Editing a minibinder against a bacterial HD domain-containing protein

The target is a bacterial HD domain-containing protein.

Target sequence: MSSGLSQRFEDALTFTARLHATQTRKGTEIPYIAHLLAVASLVITHGGDQDEAIAGLFHDTIEDQGGRPTWEMIRAQFGERVAAIIDGCTDTDVQLKPPWRERKERYLHHLRAASPSVKLVAAAVCEV

Starting minibinder: MLKKAIKFFKENPKLAKKEYKEEFGEEFVPENFEKILENMDEPESKREFAQILVEMAKKERKEIQ

In silico complex, binder last:
Amino acid sequence: MSSGLSQRFEDALTFTARLHATQTRKGTEIPYIAHLLAVASLVITHGGDQDEAIAGLFHDTIEDQGGRPTWEMIRAQFGERVAAIIDGCTDTDVQLKPPWRERKERYLHHLRAASPSVKLVAAAVCEV
Amino acid sequence: MLKKAIKFFKENPKLAKKEYKEEFGEEFVPENFEKILENMDEPESKREFAQILVEMAKKERKEIQ
């Protein structure tokens, strides 16, 4: 099988461009797609595979655009692995202002439990 | 939740170094770890922290296989 990117990645580029077409970076006029392209580029540069790069393009979908219905569309079109990585990047349980000790344990647990693919995408998001 | 975990580490650099070392080992806690966390608004520090996560991911992937 050939390595690298394929039609699936091209389709993901189109999908995310449409999904975020009117969105900008918070507090700027910069189109949000610039952020997503930078994330995907870094995932690839760090040795991520196609699914990980695609997940980078979609990493904010549940939180920012479309929610679970859009996530289901992505799962159906791009596969379970892409969907699982997006889910792992999403903040799904938020307790406002919990005690400091509880926050520490939760944050260490999530970092420990995050899959290697989720860590790669998160690293790219941090770097951008 | 991972984005919030990273934010927590950025806001608590000395605590983060100790806890990160205990959890993940000295291999992922470079000498300048606190400086990296204190300067996470700077592109170079973001890149350095991201590389730590990348190396952690690669090690875990190898151990799983």

All structures and effects on binding described here come from computational prediction, not from laboratory measurement.

The first candidate, Ile6Leu + Phe24Gln + Ala50Asn, scores far below the template (the best design so far, here the starting binder). In the template, binder Phe24 lies against target Leu111 and Arg112, Ala50 sits on target Ala123 and Glu127, and Ile6 has no stable contact. The candidate cannot be placed reliably. Making two nonpolar contact residues polar is a plausible cause, but their effects cannot be separated.

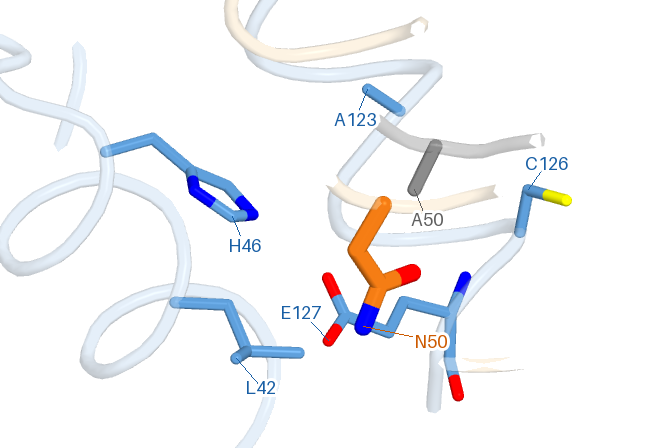
Ala50Asn overlaid on the template's pose near target Ala123, Cys126 and Glu127, with the old side chain gray, the new one orange and target residues blue. The close-ups each come from a single predicted structure, whose polar contacts are dashed; the text follows the consensus of the predictions, so the two can differ.

With Leu2Ile + Phe24Tyr + Arg61Gln, predicted affinity decreases. Binder Leu2 normally rests on target Leu111, Val118 and Ala122. Binder Arg61 forms a salt bridge with target Glu52, hydrogen-bonds to Ser117 and touches Pro116, though it also lies near the like-charged Arg81. The binding mode becomes uncertain, perhaps because glutamine cannot keep that salt bridge, or because positions 2 and 24 are sensitive to small differences.

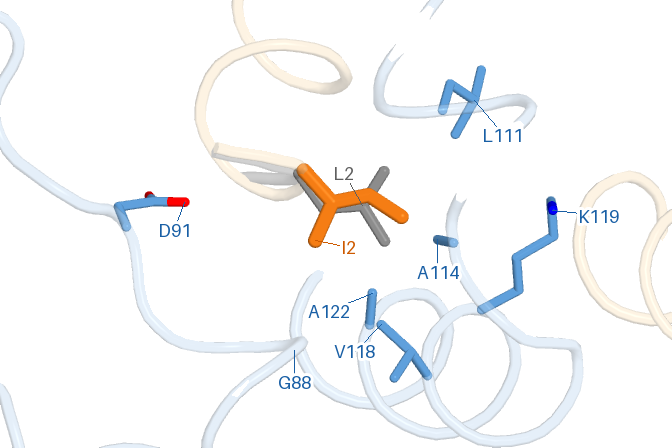
Leu2Ile beside target Leu111, Val118 and Ala122.

Ala57Ile + Arg61Ser is predicted to be strongly deleterious. Binder Ala57, in helix 4, sits against target Pro116, where a branched isoleucine may not fit. Serine at 61 is uncharged and probably too short to reach target Glu52. No dependable complex emerges to distinguish these explanations.

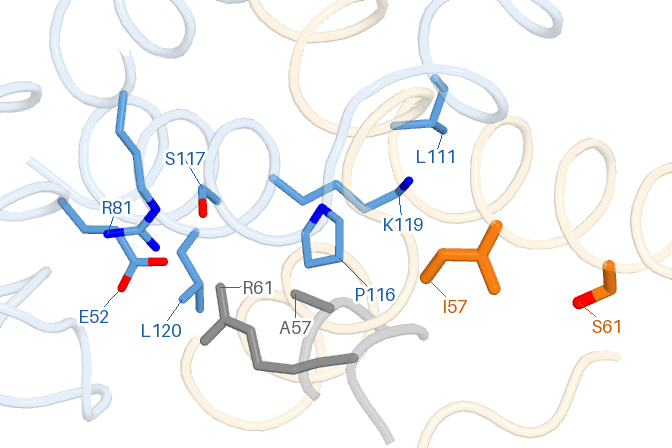
Arg61Ser and Ala57Ile superimposed on the template's pose, near target Glu52, Pro116 and Ser117.

Lys46Ile + Gln51Glu also scores far below the template. Binder Lys46 only grazes target Cys126, Glu127 and Val128, and Gln51 has no regular partner. These contacts explain little, and the new pose is unreliable, though making the binder more negative near target Glu127 could be unfavorable.

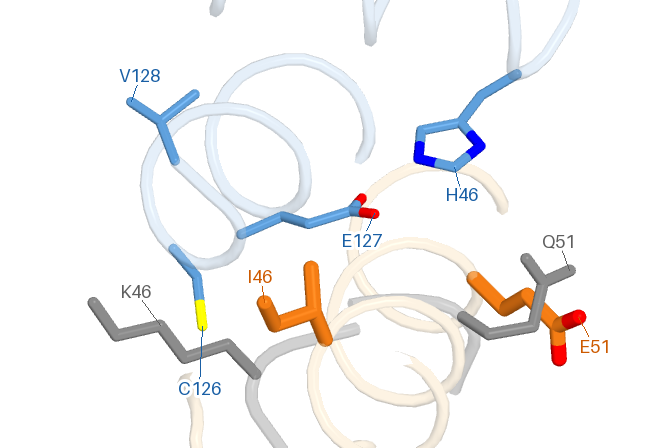
Lys46Ile and Gln51Glu mapped onto the template's pose, with target His46, Cys126, Glu127 and Val128.

Met40Tyr alone brings a large drop in predicted affinity. Binder Met40 is a loop residue that just brushes target Cys126, yet with tyrosine there the model finds no convincing placement. Such a faint contact does not account for the result.

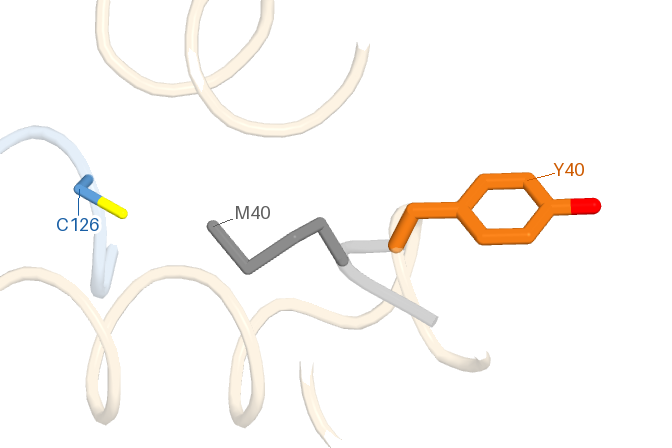
Met40Tyr laid onto the template's pose next to target Cys126.

Lys46Tyr is predicted to be strongly deleterious, and its binding mode is unresolved. This single edit shows that binder position 46 matters more than its light contact with target residues 126 to 128 suggests. Both replacements so far remove a flexible, positive side chain from beside target Glu127, which may be the common problem.

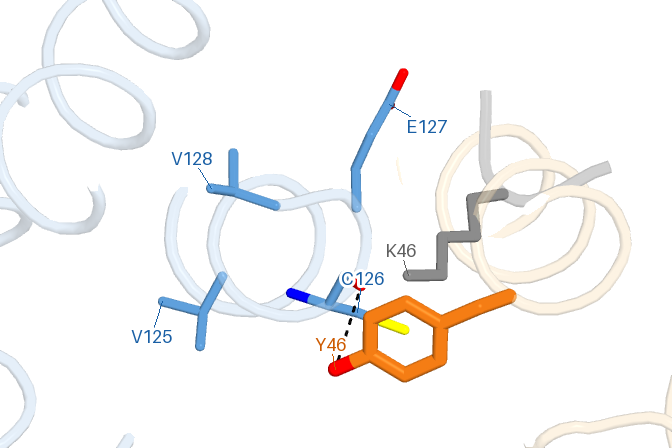
Lys46Tyr alongside target Val125, Cys126, Glu127 and Val128.

Lys4Leu scores above the template and replaces it. At this position in helix 1, leucine touches the same target residues as lysine, Asp91 and Tyr107. Binder Met1 gains contacts with target Leu111 and Ala114, and Ala50 takes over from Phe49 against target Cys126. The lysine had no salt bridge to lose, so a shorter, uncharged side chain may simply sit better on the tyrosine ring.

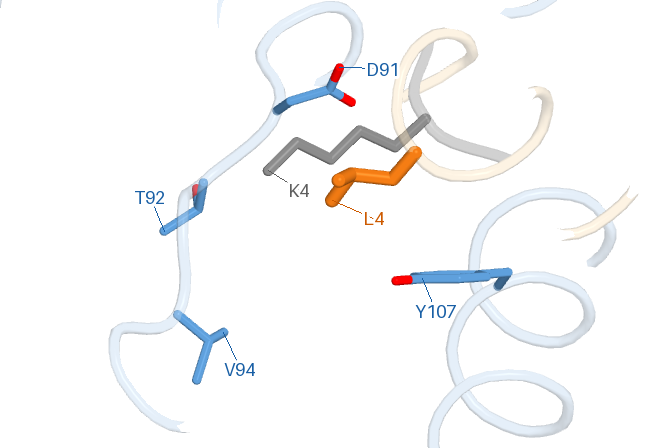
Lys4Leu with target Asp91, Thr92, Val94 and Tyr107.

Predicted affinity decreases sharply with Met1Phe + Glu60Tyr. In the new template, binder Met1 makes backbone hydrogen bonds with target Cys89 and Asp91 and nestles against Leu111 and Ala114, while Glu60 forms a salt bridge with target Lys119. A rigid ring may crowd the first site, and tyrosine gives up the charge pair at the second, but the predicted complex is too uncertain to tell.

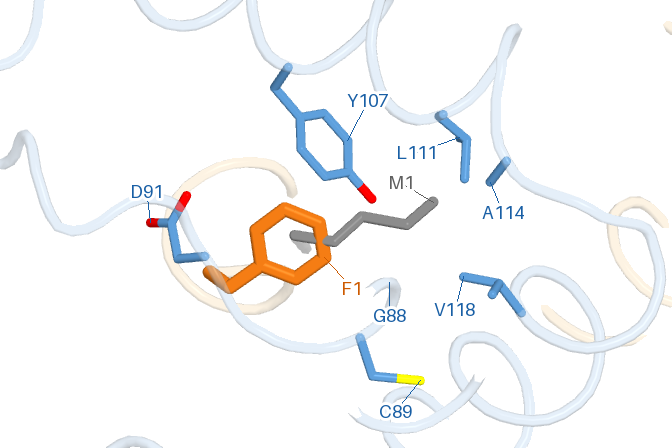
Met1Phe among target Cys89, Asp91, Leu111 and Ala114.

Leu53Arg + Glu60Ile lands far below the template, without a trustworthy pose. Binder Leu53 covers target Leu111 and Ala123, a nonpolar surface with little to offer a charged arginine. Isoleucine at 60 also removes the negative partner of target Lys119, so either edit could be responsible.

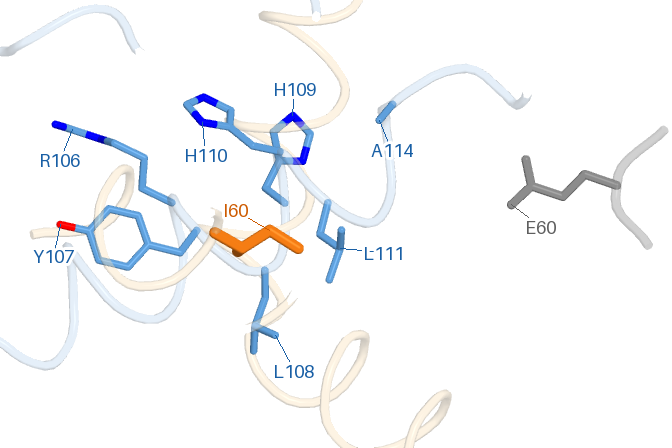
Glu60Ile in an overlay on the template's pose, with target Tyr107, His110, Leu111 and Ala114.

Glu11Leu + Arg61Asn is predicted to be very deleterious. The template has salt bridges from binder Glu11 to target Arg103 and from binder Arg61 to target Glu52. Neither replacement is charged, and the model no longer settles on a binding mode. Every candidate lacking Arg61 has scored lower, though each has carried other edits.

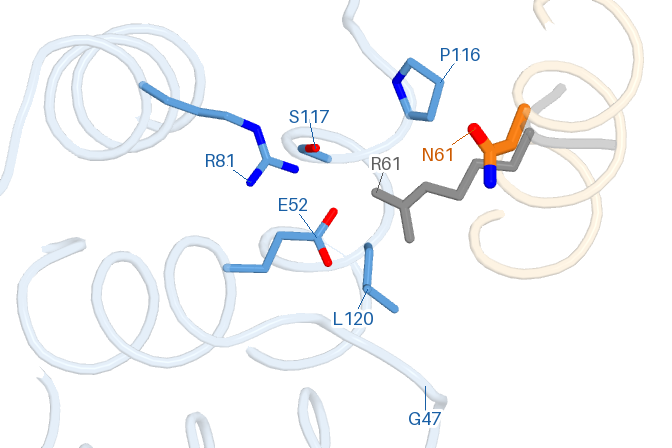
Arg61Asn near target Glu52, Arg81, Pro116 and Ser117.

For Leu2Ile + Phe24Glu + Leu53Tyr, predicted affinity falls steeply. All three binder positions meet nonpolar target surface: Leu2 at Ala122, Phe24 at Leu111 and Arg112, and Leu53 at Leu111 and Ala123. Glutamate might in principle pair with target Arg112, but it would cover Leu111 poorly, and tyrosine may be too large at 53. No credible pose is available to check.

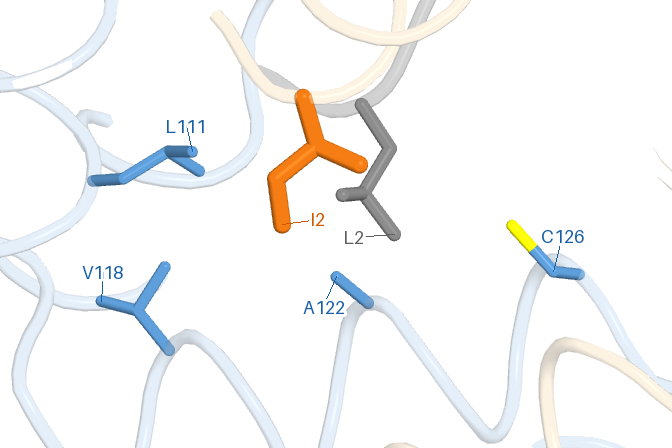
Leu2Ile facing target Leu111, Val118, Ala122 and Cys126.

Phe8Leu + Glu11Asp scores far below the template and leaves the binder's placement in doubt. The ring of binder Phe8 contacts target Trp100, Lys104 and Tyr107, and leucine offers less surface to those aromatic neighbors. Aspartate keeps the charge at binder position 11 but may fall short of target Arg103.

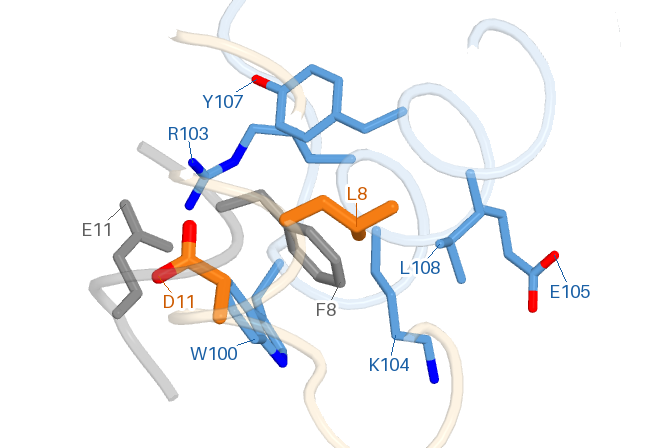
Phe8Leu and Glu11Asp superimposed on the template's pose, by target Trp100, Arg103, Lys104 and Tyr107.

Leu4Phe + Glu60Val causes a large decrease in predicted affinity, and the complex is poorly defined. Phenylalanine may be too bulky for binder Leu4's spot against target Asp91 and Tyr107. However, valine removes the salt bridge to target Lys119, as did the other replacements of Glu60, so the ring cannot be singled out.

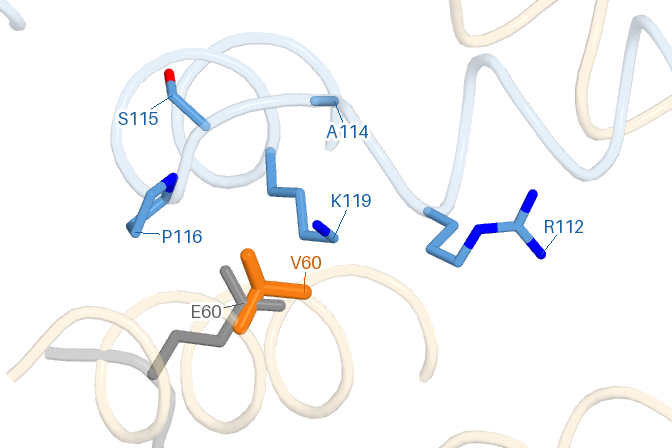
Glu60Val placed on the template's pose near target Arg112, Pro116 and Lys119.

Glu19Trp is predicted to be deleterious. Binder Glu19, in helix 2, forms a salt bridge with target Lys104, whereas tryptophan lies against Lys104 and Leu108. Binder Phe49 regains target Cys126, but Glu11 loses its salt bridge to target Arg103, and Met1 leaves target Leu111 and Ala114. In this template, the added packing apparently does not repay those losses.

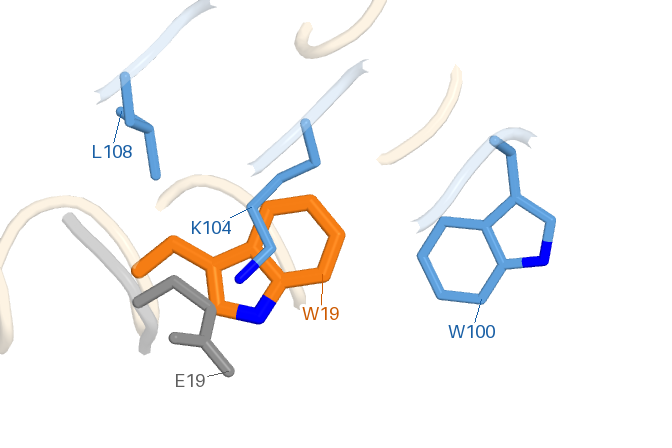
Glu19Trp with target Trp100, Lys104 and Leu108.

Lys3Phe + Tyr20Val + Glu31Lys is predicted to be strongly beneficial and becomes the template. Binder Lys3 offered only a backbone hydrogen bond to target Asp91, while phenylalanine reaches a nonpolar patch of target Cys89, Ala122, Val125 and Cys126. Val20 barely reaches target Leu111, which Tyr20 leaned on, and position 31 has no lasting contact before or after.

Nearby, binder Leu2 picks up target Leu111 and Ile6 picks up Cys126. Binder Met1 shifts a backbone hydrogen bond from target Cys89 to Thr90 and releases Leu111 and Ala114. Burying the new ring is a reasonable explanation for the gain, but the three edits are not tested apart.

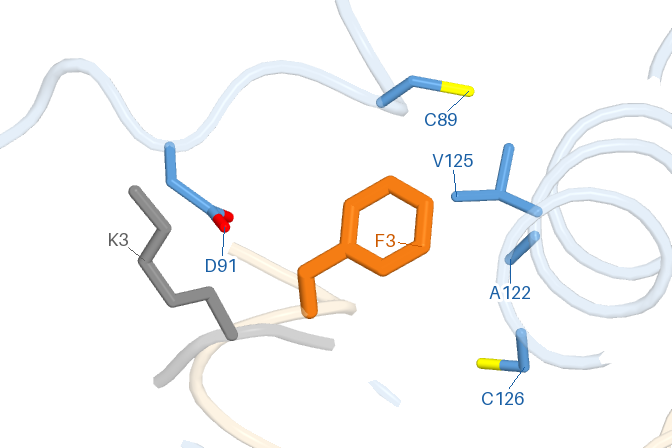
Lys3Phe against target Cys89, Ala122, Val125 and Cys126.

Leu2Phe + Phe8Ala + Gln51Val scores far below this template, with no reliable docking. Binder Leu2 is now surrounded by target Leu111, Val118, Lys119 and Ala122, which may leave little room for a ring. Alanine at 8 removes the aromatic surface facing target Trp100 and Tyr107. Binder Gln51 only skims target His46, so the contacts say little about that edit.

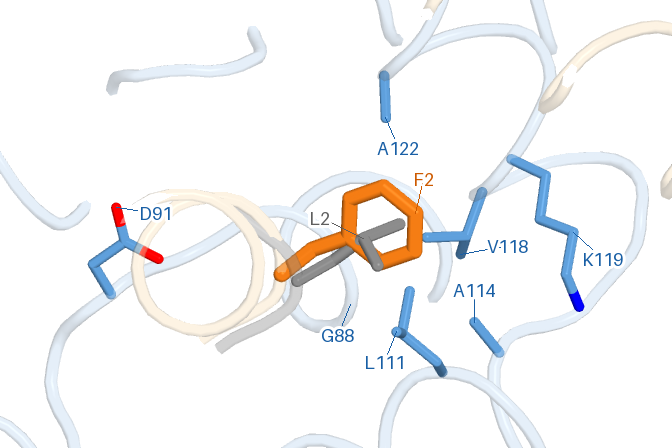
Leu2Phe amid target Leu111, Val118, Lys119 and Ala122.

With Leu4Thr + Glu19Trp, predicted affinity increases, and both edits enter the template. Binder Thr4 keeps the contact with target Tyr107 and adds a hydrogen bond to Asp91, which leucine's side chain cannot make. Binder Trp19 spreads across target Arg103, Lys104 and Leu108, while Glu22 takes over the salt bridge to Lys104.

Elsewhere, binder Phe9 moves from target Leu108 to Tyr107, Met56 gains target Leu111, Phe8 loses target Lys104, and Met1 drops its hydrogen bond to target Thr90. Tryptophan alone scored lower in an earlier template. The substitute salt bridge may make it acceptable here, or threonine may supply the whole gain.

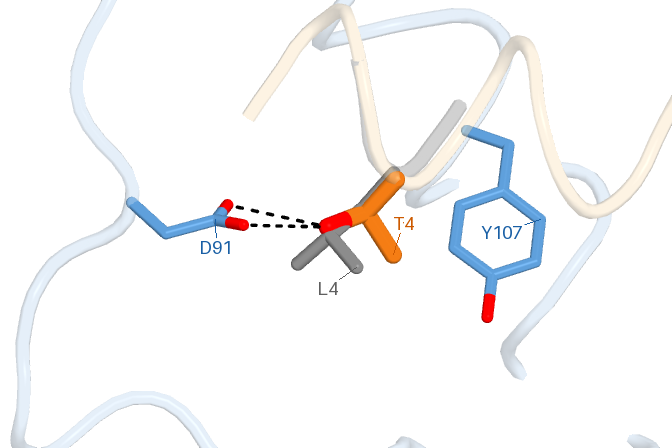
Leu4Thr beside target Asp91 and Tyr107.

Lys46Phe is predicted to be strongly deleterious. Binder Lys46 now lies along target Glu127 and hydrogen-bonds to the backbone of Val128. Phenylalanine has neither the charge nor a side-chain donor, and the pose becomes doubtful. Together with the isoleucine and tyrosine results, this suggests that the site favors a long, positive side chain.

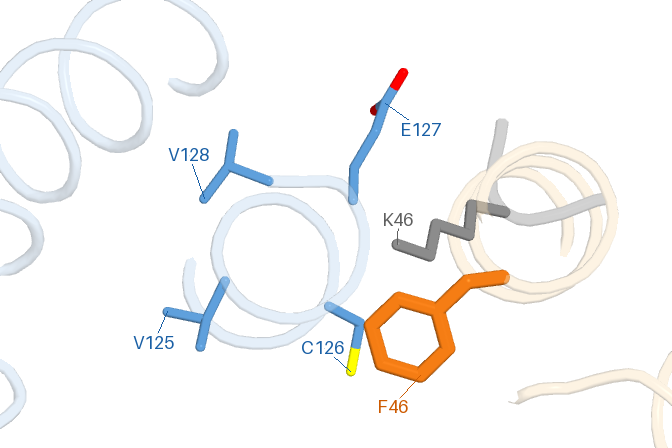
Lys46Phe by target Cys126, Glu127 and Val128.

Phe3Leu + Ala57Tyr scores far below the template. Binder Leu3 keeps target Ala122 and Val125 but loses Cys89. Binder Tyr57 retains alanine's contacts with target Pro116 and Leu120 and adds a hydrogen bond to Glu52, while Val54 loses target Leu120. Among other shifts, binder Phe8 leaves target Trp100, Trp19 swaps target Arg103 for Trp100, and Met1 and Leu2 regain target Thr90 and Lys119, respectively. An underfilled patch at 3 or crowding at 57 could outweigh the new contacts.

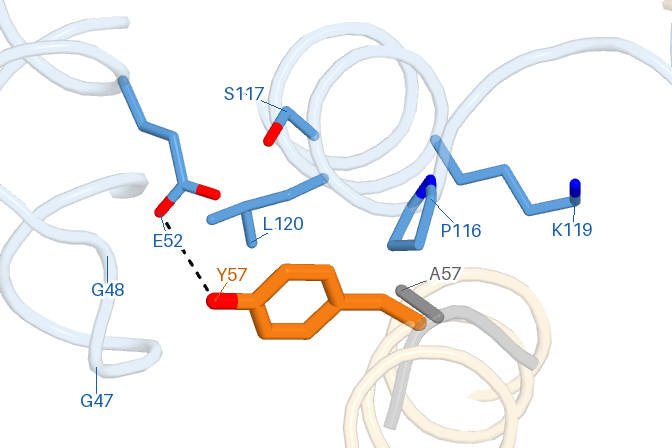
Ala57Tyr near target Glu52, Pro116 and Leu120.

The best design overall is the template reached with Leu4Thr + Glu19Trp. Relative to the start it carries Lys3Phe + Lys4Thr + Tyr20Val + Glu19Trp + Glu31Lys. It scores far above the starting binder, and its interface is predicted with confidence.

Final minibinder: MLFTAIKFFKENPKLAKKWVKEEFGEEFVPKNFEKILENMDEPESKREFAQILVEMAKKERKEIQ

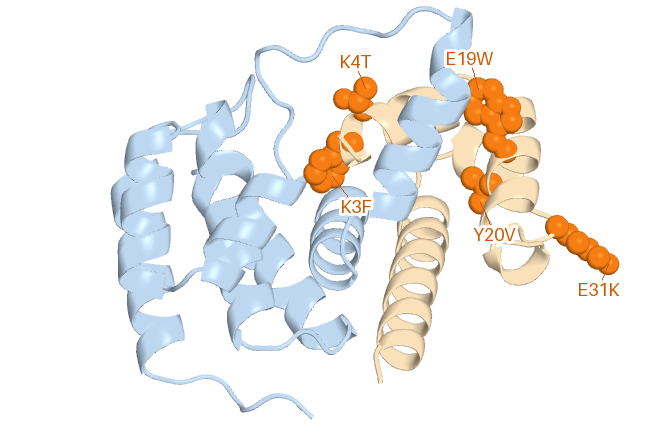
The final complex, with the target pale blue, the binder pale orange and side chains that differ from the start shown as orange spheres.

For this target, the predictions favor a nonpolar interface supported by specific polar pairs. In binder helix 1, they favor leucine at 2 against target Leu111 and Ala122, and phenylalanine at 3 over target Cys89, Ala122 and Val125. Position 4 suits a compact, uncharged residue on target Tyr107, with threonine also bonding to Asp91. Binder Phe8 and Phe9 cover target Trp100, Tyr107 and Leu111. In helix 2, Phe24 belongs against target Leu111 and Arg112, while tryptophan at 19 depends on context, possibly on Glu22 pairing with target Lys104.

In helix 4, the favored arrangement has alanines at 50 and 57 and leucine at 53, facing the target stretch from Pro116 to Glu127. Around them sit binder Lys46 by target Glu127 and Val128, Glu60 paired with target Lys119, and Arg61 paired with target Glu52.

The predictions most directly disfavor aromatic rings at binder position 46 and tyrosine at 40, since these were tested as single edits. Evidence from combined edits also argues against shrinking Phe3 or Phe8, putting polar or charged residues at 24, 50 or 53, enlarging 2 or 57, and removing the charges at 60 and 61.